The starting design is an antibody Fv with no settled position on its target, the nucleotide exchange factor GrpE from Verrucomicrobiaceae (possibly a single domain of it). Every structure and effect described here is predicted, and none rests on a binding measurement.

Starting design: VH: DVQLQESGPSLVKPSQTLSLTCSVTGDSVSKRWWSWIRKFPGNRLEYMGYVSNKGTADYNPSLKSRISITRDTSKNQYYLDLNSVTTEDTATYYCANINRDYWGQGTLVTVSA VL: DIVLTQSPATLSVTPGNSVSLSCRASQSVTFLLHWYQQKSHESPRLLIKAASILVSGIPSRFSGSGSGTDFTLSINSVETEDFGMYFCQQYYSDLETFGGGTKLEIK

Target: MQQLRTLRASFEDILAQHGVTEFKVRPDTEVDIALRQRIAVVENRSGTGKTRVTECYRPGYLYAPGDGREIVLRKVEVKTSSE

Computed backbone of the complex, before any changes:
């Protein structure tokens, strides 16, 4: 387990050097039109309020190739609530 | 309506601990994430850290060695403790939940000998 | 850490005219940038989220644009209640940071 965590950290550093960055969502962030395209909802608690992120289970990854585009390599996995 | 109110001393001497309380009404401290933000005399804002709905906290790395954010759910309050203050810690301190746009009125704390 | 540079530091305007406020990030924050207003003796108020999404209850004369490193807050036909401080804030990184602010004042 320790060897895998060390390798992952080194890999993430290399990815960041090449325009691939980790994307996380802070709690209580409202799920608006822009965010919907970048998240995968693993669990939702229904209610009548605005939908907000309550937990971030797994970060996502974004790639910026330098031409102004943003490419979602992996959506961030979240729990949401609209209570 | 949700209301946040900061309280604590307005004057703290260098090297002492700055301690502030945020009293929350209209929502439960135990159900949300709550933050401290400060505004320096030059109008710069700094996000200091938060306490989560599970009672865990995380902090701005620049403050991590001397900051503590805690809560007391029975009093519906959460707290800021900033150790070893200097005159550079003079600021207006806000309690807030930024993502819900809940802000206290702010309290000016001056660090002076 | 990501530095947000706001310009100009002070912007003087006659009510009724339009203005644009700039926020420039030291590295790309994609669209993950908020704009706040802070009037004298008041707490900050969220105006624009995710670079361009107008917050409910904020007048339509406010708009936001930009992505990556360059962001603009525009105010069409400035009103007297609009005077005060304006801040940008990024939430792309774990450490949220604020810009230094632009003071909007009467000319």

Binder residues carry H: for the heavy chain or L: for the light chain, and residues without a prefix belong to the target. Numbering runs sequentially along each chain, following no antibody scheme. Each mutant is made from the best design so far, the incumbent, and compared with it.

What happens when H:R32G in CDR-H1, L:T30I in CDR-L1 and L:Y92F in CDR-L3 are made together? Predicted binding is greatly improved, and this mutant becomes the incumbent. The Fv now has a defined site: L:Ile30 lies against Thr21, Phe23 and Leu62 on the target's strands, L:Phe92 rests on Thr21, and H:Gly32 grazes Asp28. Both light-chain replacements remove a hydroxyl, which plausibly suits this largely nonpolar patch, though no single replacement can be credited.

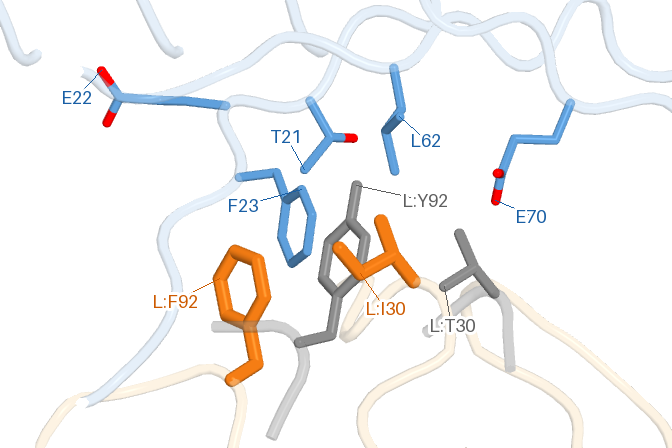
L:T30I and L:Y92F near Thr21, Phe23 and Leu62, with old side chains gray, new ones orange and target residues blue. The close-ups each come from a single predicted structure, whose polar contacts are dashed; some don't hold up in repeat predictions, and the text doesn't count them.

How does H:G32R fare alongside L:F92H? The mutant is expected to be a far weaker binder. It has no reliable placement, so its new contacts cannot be read. Histidine is smaller and more polar than phenylalanine and may cover Thr21 less well, but the arginine could also contribute.

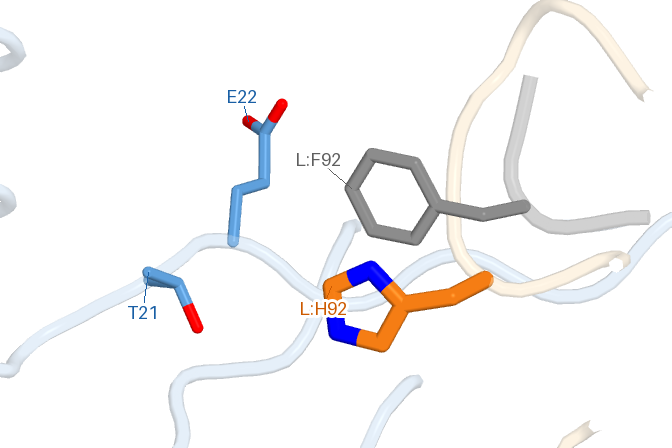
L:F92H beside the target's Thr21 and Glu22.

What about H:N99T and H:R100H in CDR-H3, together with L:I30V? This combination underperforms badly in silico and finds no definite position. In the incumbent, H:Asn99 hydrogen-bonds to the Pro27 backbone, and H:Arg100 forms a salt bridge with Asp28. Threonine changes the hydrogen-bond geometry, histidine is mostly uncharged, and valine offers the nonpolar patch less surface. Any of these could matter.

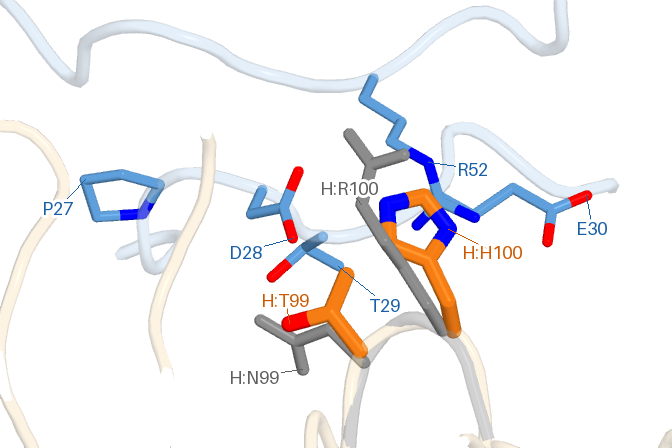
H:N99T and H:R100H overlaid on the incumbent's pose, with Pro27, Asp28 and Arg52.

What does H:G32R do alone? Predicted binding is reduced. The arginine gains a salt bridge with Asp28, which glycine only skimmed, but L:Ile30 and L:Phe92 leave Thr21, L:Ile53 leaves Ile33, and L:Lys49 approaches the similarly charged Lys50. The local gain seems to cost the light chain its fit. Still, this mutant keeps a defined pose, which implicates L:F92H in the earlier, larger drop. It also differs from the start only by L:T30I and L:Y92F, so that pair is enough to seat the Fv.

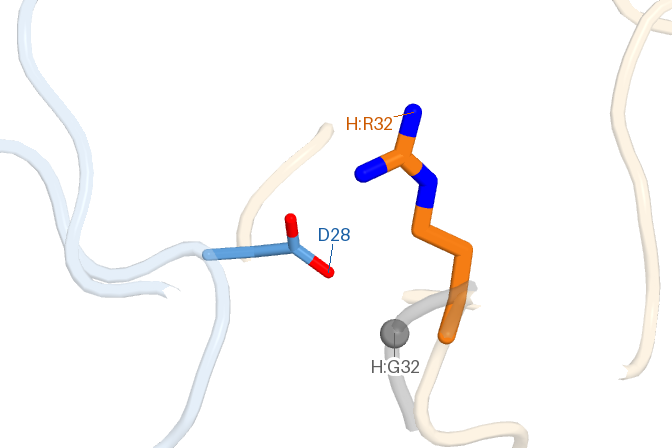
H:G32R beside Asp28, with the incumbent overlaid on the mutant's pose.

What follows from the single replacement H:R100V? The mutant is far inferior by the score, with no dependable pose. H:Arg100 pairs with Asp28 and lies against Arg52 despite their shared charge. Short, neutral valine supplies neither the charge nor the reach, so this incumbent appears to depend on one or both.

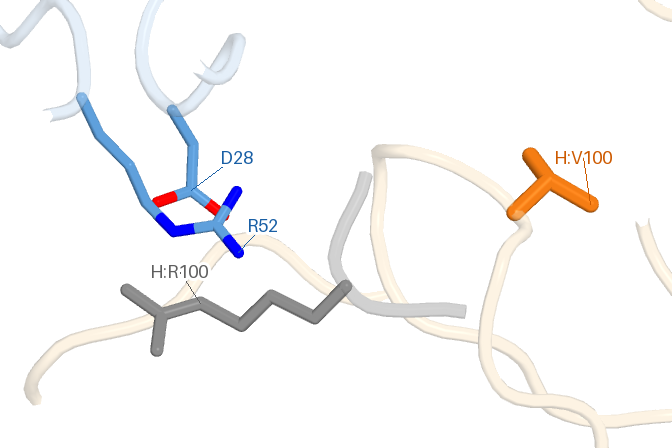
H:R100V overlaid on the incumbent's pose, with Asp28 and Arg52.

How does the design respond to L:F92P, L:S93L and L:E96D, all in CDR-L3? Predicted binding is sharply reduced, and the placement becomes uncertain. Beforehand, L:Phe92 covers Thr21, L:Ser93 brushes Arg26, and L:Glu96 forms a salt bridge with that arginine. Proline removes the aromatic ring and constrains the backbone, leucine adds bulk, and aspartate shortens the acid. A distorted loop is one possible cause, but the effects cannot be separated here.

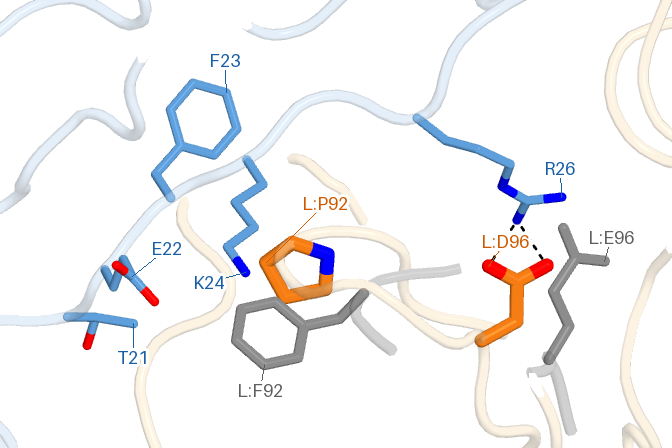
L:F92P and L:E96D with Thr21, Phe23 and Arg26.

What comes of changing two aromatic residues through L:F31L and L:Y91F? The result is expected to be a weaker binder, and it sits differently on the target. L:Phe31 lay against Phe23, Ala34 and Arg38, whereas the leucine meets Leu73. L:Tyr91 lightly touched Arg26, whereas the phenylalanine meets His18. Losing the ring at L:31, the hydroxyl at L:91, or both may loosen the original arrangement.

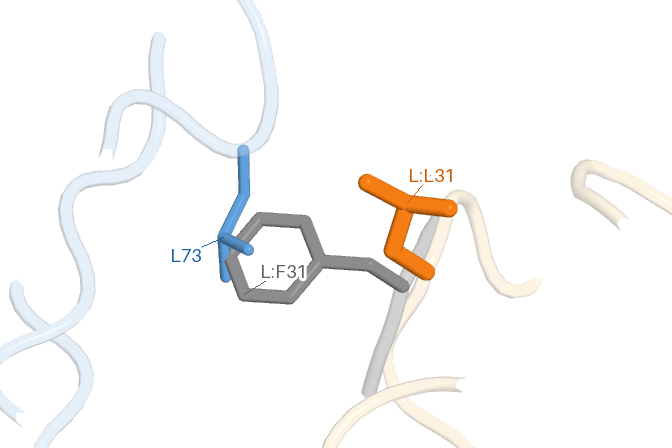
L:F31L beside Leu73, with the incumbent overlaid on the mutant's pose.

What is the effect of H:W33D in CDR-H1? The mutant underperforms heavily in silico, and no clear binding mode emerges. H:Trp33 rests against Arg26, so an acid might seem a natural substitute. However, tryptophan offers arginine a broad aromatic surface, which the much smaller aspartate probably cannot make up for with charge.

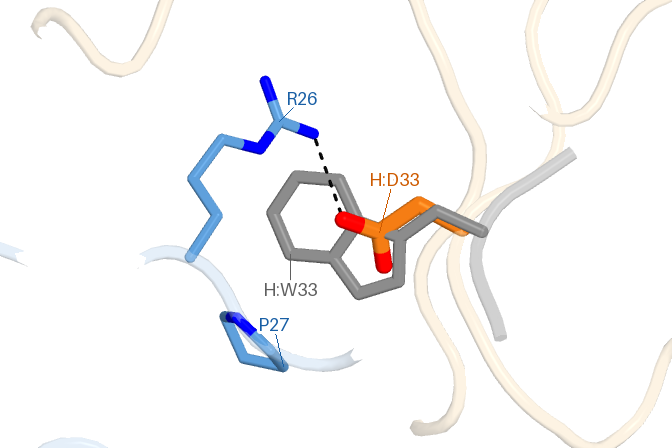
H:W33D beside Arg26 and Pro27.

Where does pairing H:G32Q with L:F92Y lead? It leads to a design that is much inferior by the score and lacks a settled position. Glutamine adds a side chain where glycine just reaches Asp28, and tyrosine returns a hydroxyl to the ring lying on Thr21. Either crowding or the cost of burying a polar group could be responsible.

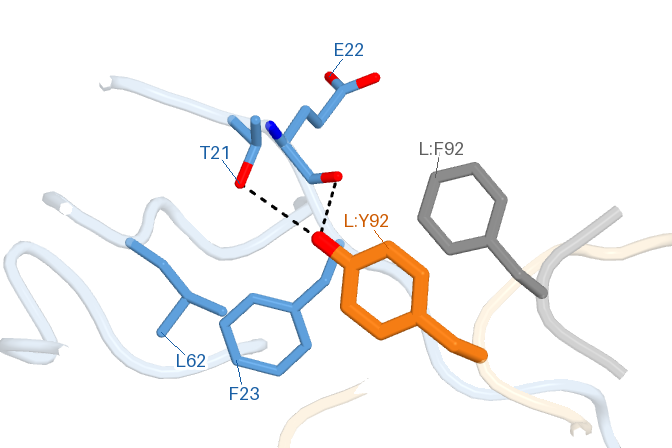
L:F92Y with Thr21, Glu22, Phe23 and Leu62.

How do H:I98T in CDR-H3 and L:E96D work out together? The mutant outperforms the incumbent in silico and takes its place. H:Ile98 had no consistent target contact, while the threonine just reaches Arg26. L:Asp96 keeps the salt bridge to Arg26 with a shorter side chain. Elsewhere, the L:Ser93 backbone gains a hydrogen bond to Arg26, L:Tyr91 meets Thr29 and L:Phe31 meets Leu35, although packing on Thr21 and the bond from H:Asn99 to Pro27 are lost. A closer fit around the Arg26 loop may explain the gain, which belongs to the pair.

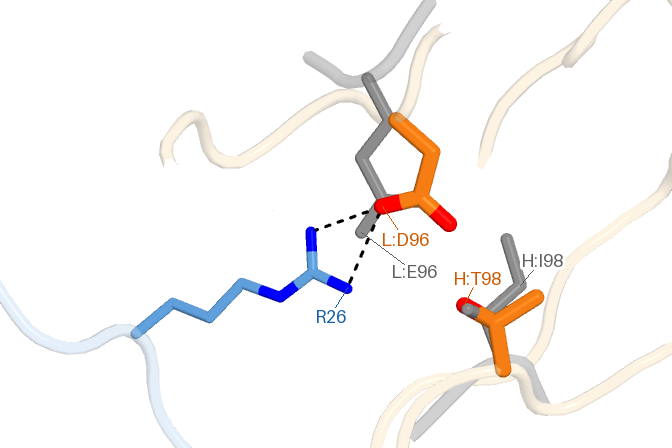
L:E96D and H:I98T with the target's Arg26.

What if H:G32D is combined with L:I30L and the framework replacement L:K49R? Predicted binding is greatly reduced, and the Fv cannot be placed with confidence. Aspartate would bring a negative charge near Asp28, making repulsion a reasonable suspect. The other replacements preserve chemistry but alter shape, which could disturb the packing of L:Ile30 on Phe23 and Leu62 or the salt bridge from L:Lys49 to Glu30.

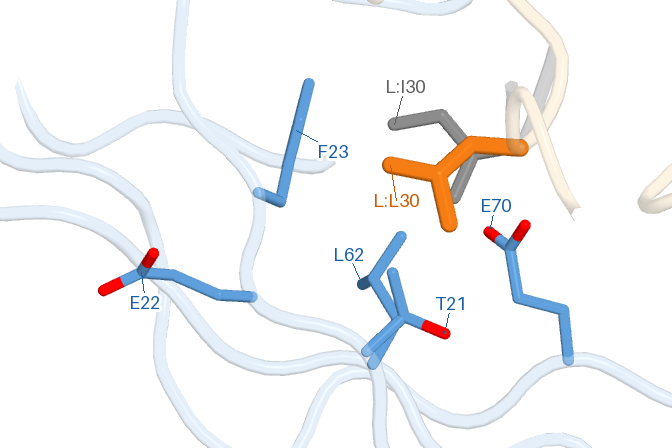
L:I30L overlaid on the incumbent's pose, with Thr21, Phe23 and Leu62.

What does L:Y91E achieve by trading a ring for an acid? Predicted binding is essentially unchanged, and the incumbent stays. The tyrosine lay on Thr29, while the glutamate lies along Arg26 and hydrogen-bonds to it through its own backbone. L:Lys49 gains a salt bridge with Asp32, but H:Asn99 and the L:Asp94 backbone lose hydrogen bonds to Arg26. Gains and losses apparently cancel.

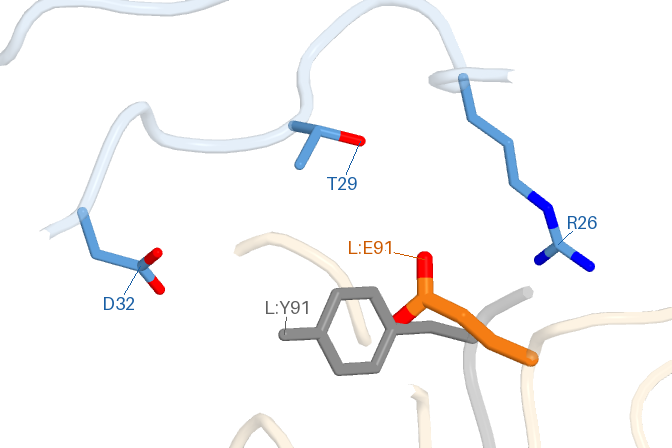
L:Y91E with Arg26, Thr29 and Asp32.

How does a mutant carrying L:F31L, L:K49D and L:F92Y compare? It is expected to be a much weaker binder, and its position is unresolved. It gives up the L:Phe31 ring that spans Phe23, Ala34, Leu35 and Arg38, reverses the charge facing Glu30, and adds a hydroxyl near Thr21 and Glu22. Each is a plausible cost, but their shares are unknown.

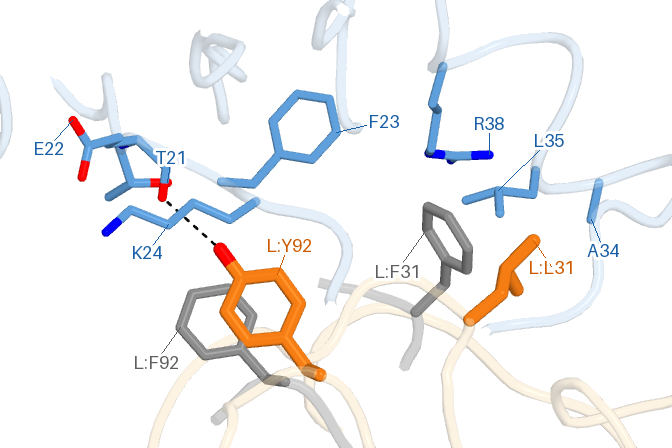
L:F31L and L:F92Y with Thr21, Phe23, Ala34, Leu35 and Arg38.

What does H:G32R do in the present incumbent? The mutant is superior by the score and becomes the new incumbent. Where glycine hardly reached Asp28, arginine lies against both Asp28 and Arg52, despite the latter's positive charge. H:Trp33 and H:Thr98 also close in on Asp28, the threonine with a hydrogen bond, while H:Asn99 gives up its packing there and its bonds to Arg26 and Arg52. The same replacement reduced predicted binding before H:I98T and L:E96D were present, so its effect depends on that background. Perhaps the threonine hydroxyl, which isoleucine lacks, supports the new arrangement.

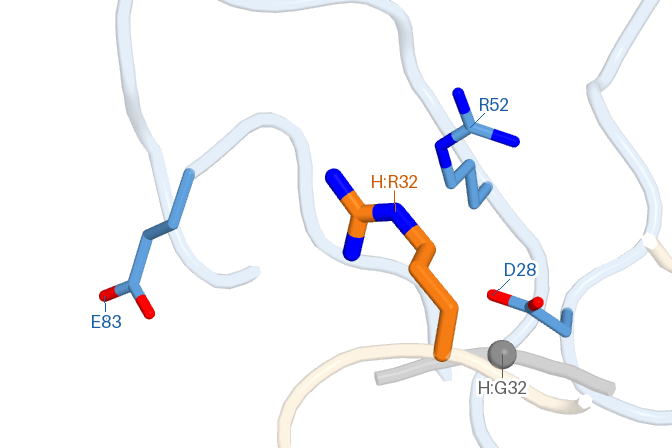
H:G32R with Asp28, Arg52 and Glu83.

What results from H:R32E, L:I30D and L:F92Y together? In silico the mutant underperforms by a wide margin, with no trustworthy pose. Glutamate would face the acidic Asp28, aspartate would put a charge against Phe23 and Leu62, and tyrosine adds polarity by Thr21. Repulsion and the burial of polar groups are likely contributors, though neither is tested alone.

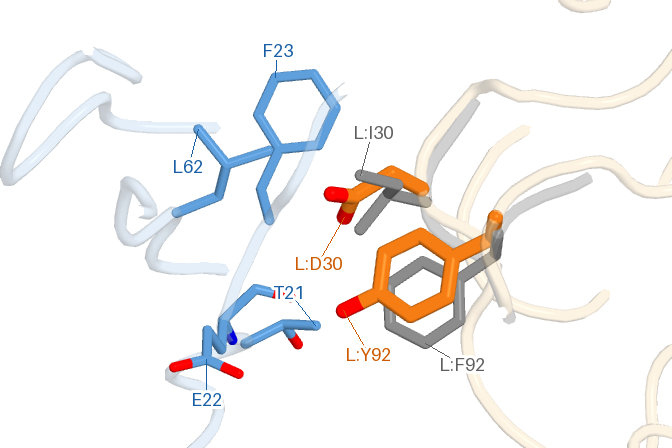
L:I30D and L:F92Y overlaid on the incumbent's pose, with Thr21, Phe23 and Leu62.

The best design overall carries H:I98T, L:T30I, L:Y92F and L:E96D, with H:Arg32 back as it began. It is expected to be a far stronger binder than the start, although its modelled interface is only moderately certain.

Final design: VH: DVQLQESGPSLVKPSQTLSLTCSVTGDSVSKRWWSWIRKFPGNRLEYMGYVSNKGTADYNPSLKSRISITRDTSKNQYYLDLNSVTTEDTATYYCANTNRDYWGQGTLVTVSA VL: DIVLTQSPATLSVTPGNSVSLSCRASQSVIFLLHWYQQKSHESPRLLIKAASILVSGIPSRFSGSGSGTDFTLSINSVETEDFGMYFCQQYFSDLDTFGGGTKLEIK

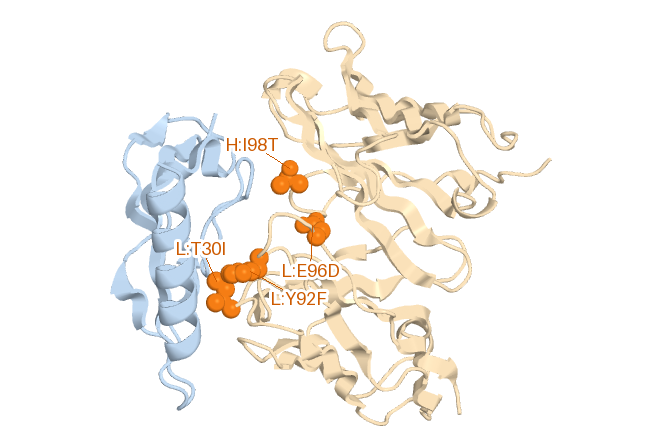
The final complex, with the target pale blue, the binder pale orange and side chains that differ from the start as orange spheres.

The predictions favor a binder that covers two kinds of surface on this target. The largely nonpolar one takes hydrophobic side chains: L:Ile30 on Thr21, Phe23 and Leu62, L:Phe92 on Thr21, and L:Phe31 across Phe23, Ala34, Leu35 and Arg38, supported by L:Leu32 and L:Ile53. The polar loop from Arg26 to Glu30 takes a short acid at L:96 for Arg26, backbone hydrogen bonds from CDR-L3, small hydrogen-bonding side chains at H:98 and H:99, and a large aromatic at H:33. Arginine at H:32 is favored only with H:Thr98 and L:Asp96 in place, while L:91 accepts either tyrosine or glutamate.

The predictions disfavor aspartate at H:33, histidine at L:92 and valine at H:100, although in the final pose H:Arg100 merely sits near the like-charged Arg26, which does not explain its value. On evidence from combined replacements only, they also argue against acids at H:32, L:30 and L:49, leucine at L:31 and tyrosine at L:92. Above all, they favor keeping both surfaces engaged over adding a salt bridge at the expense of packing.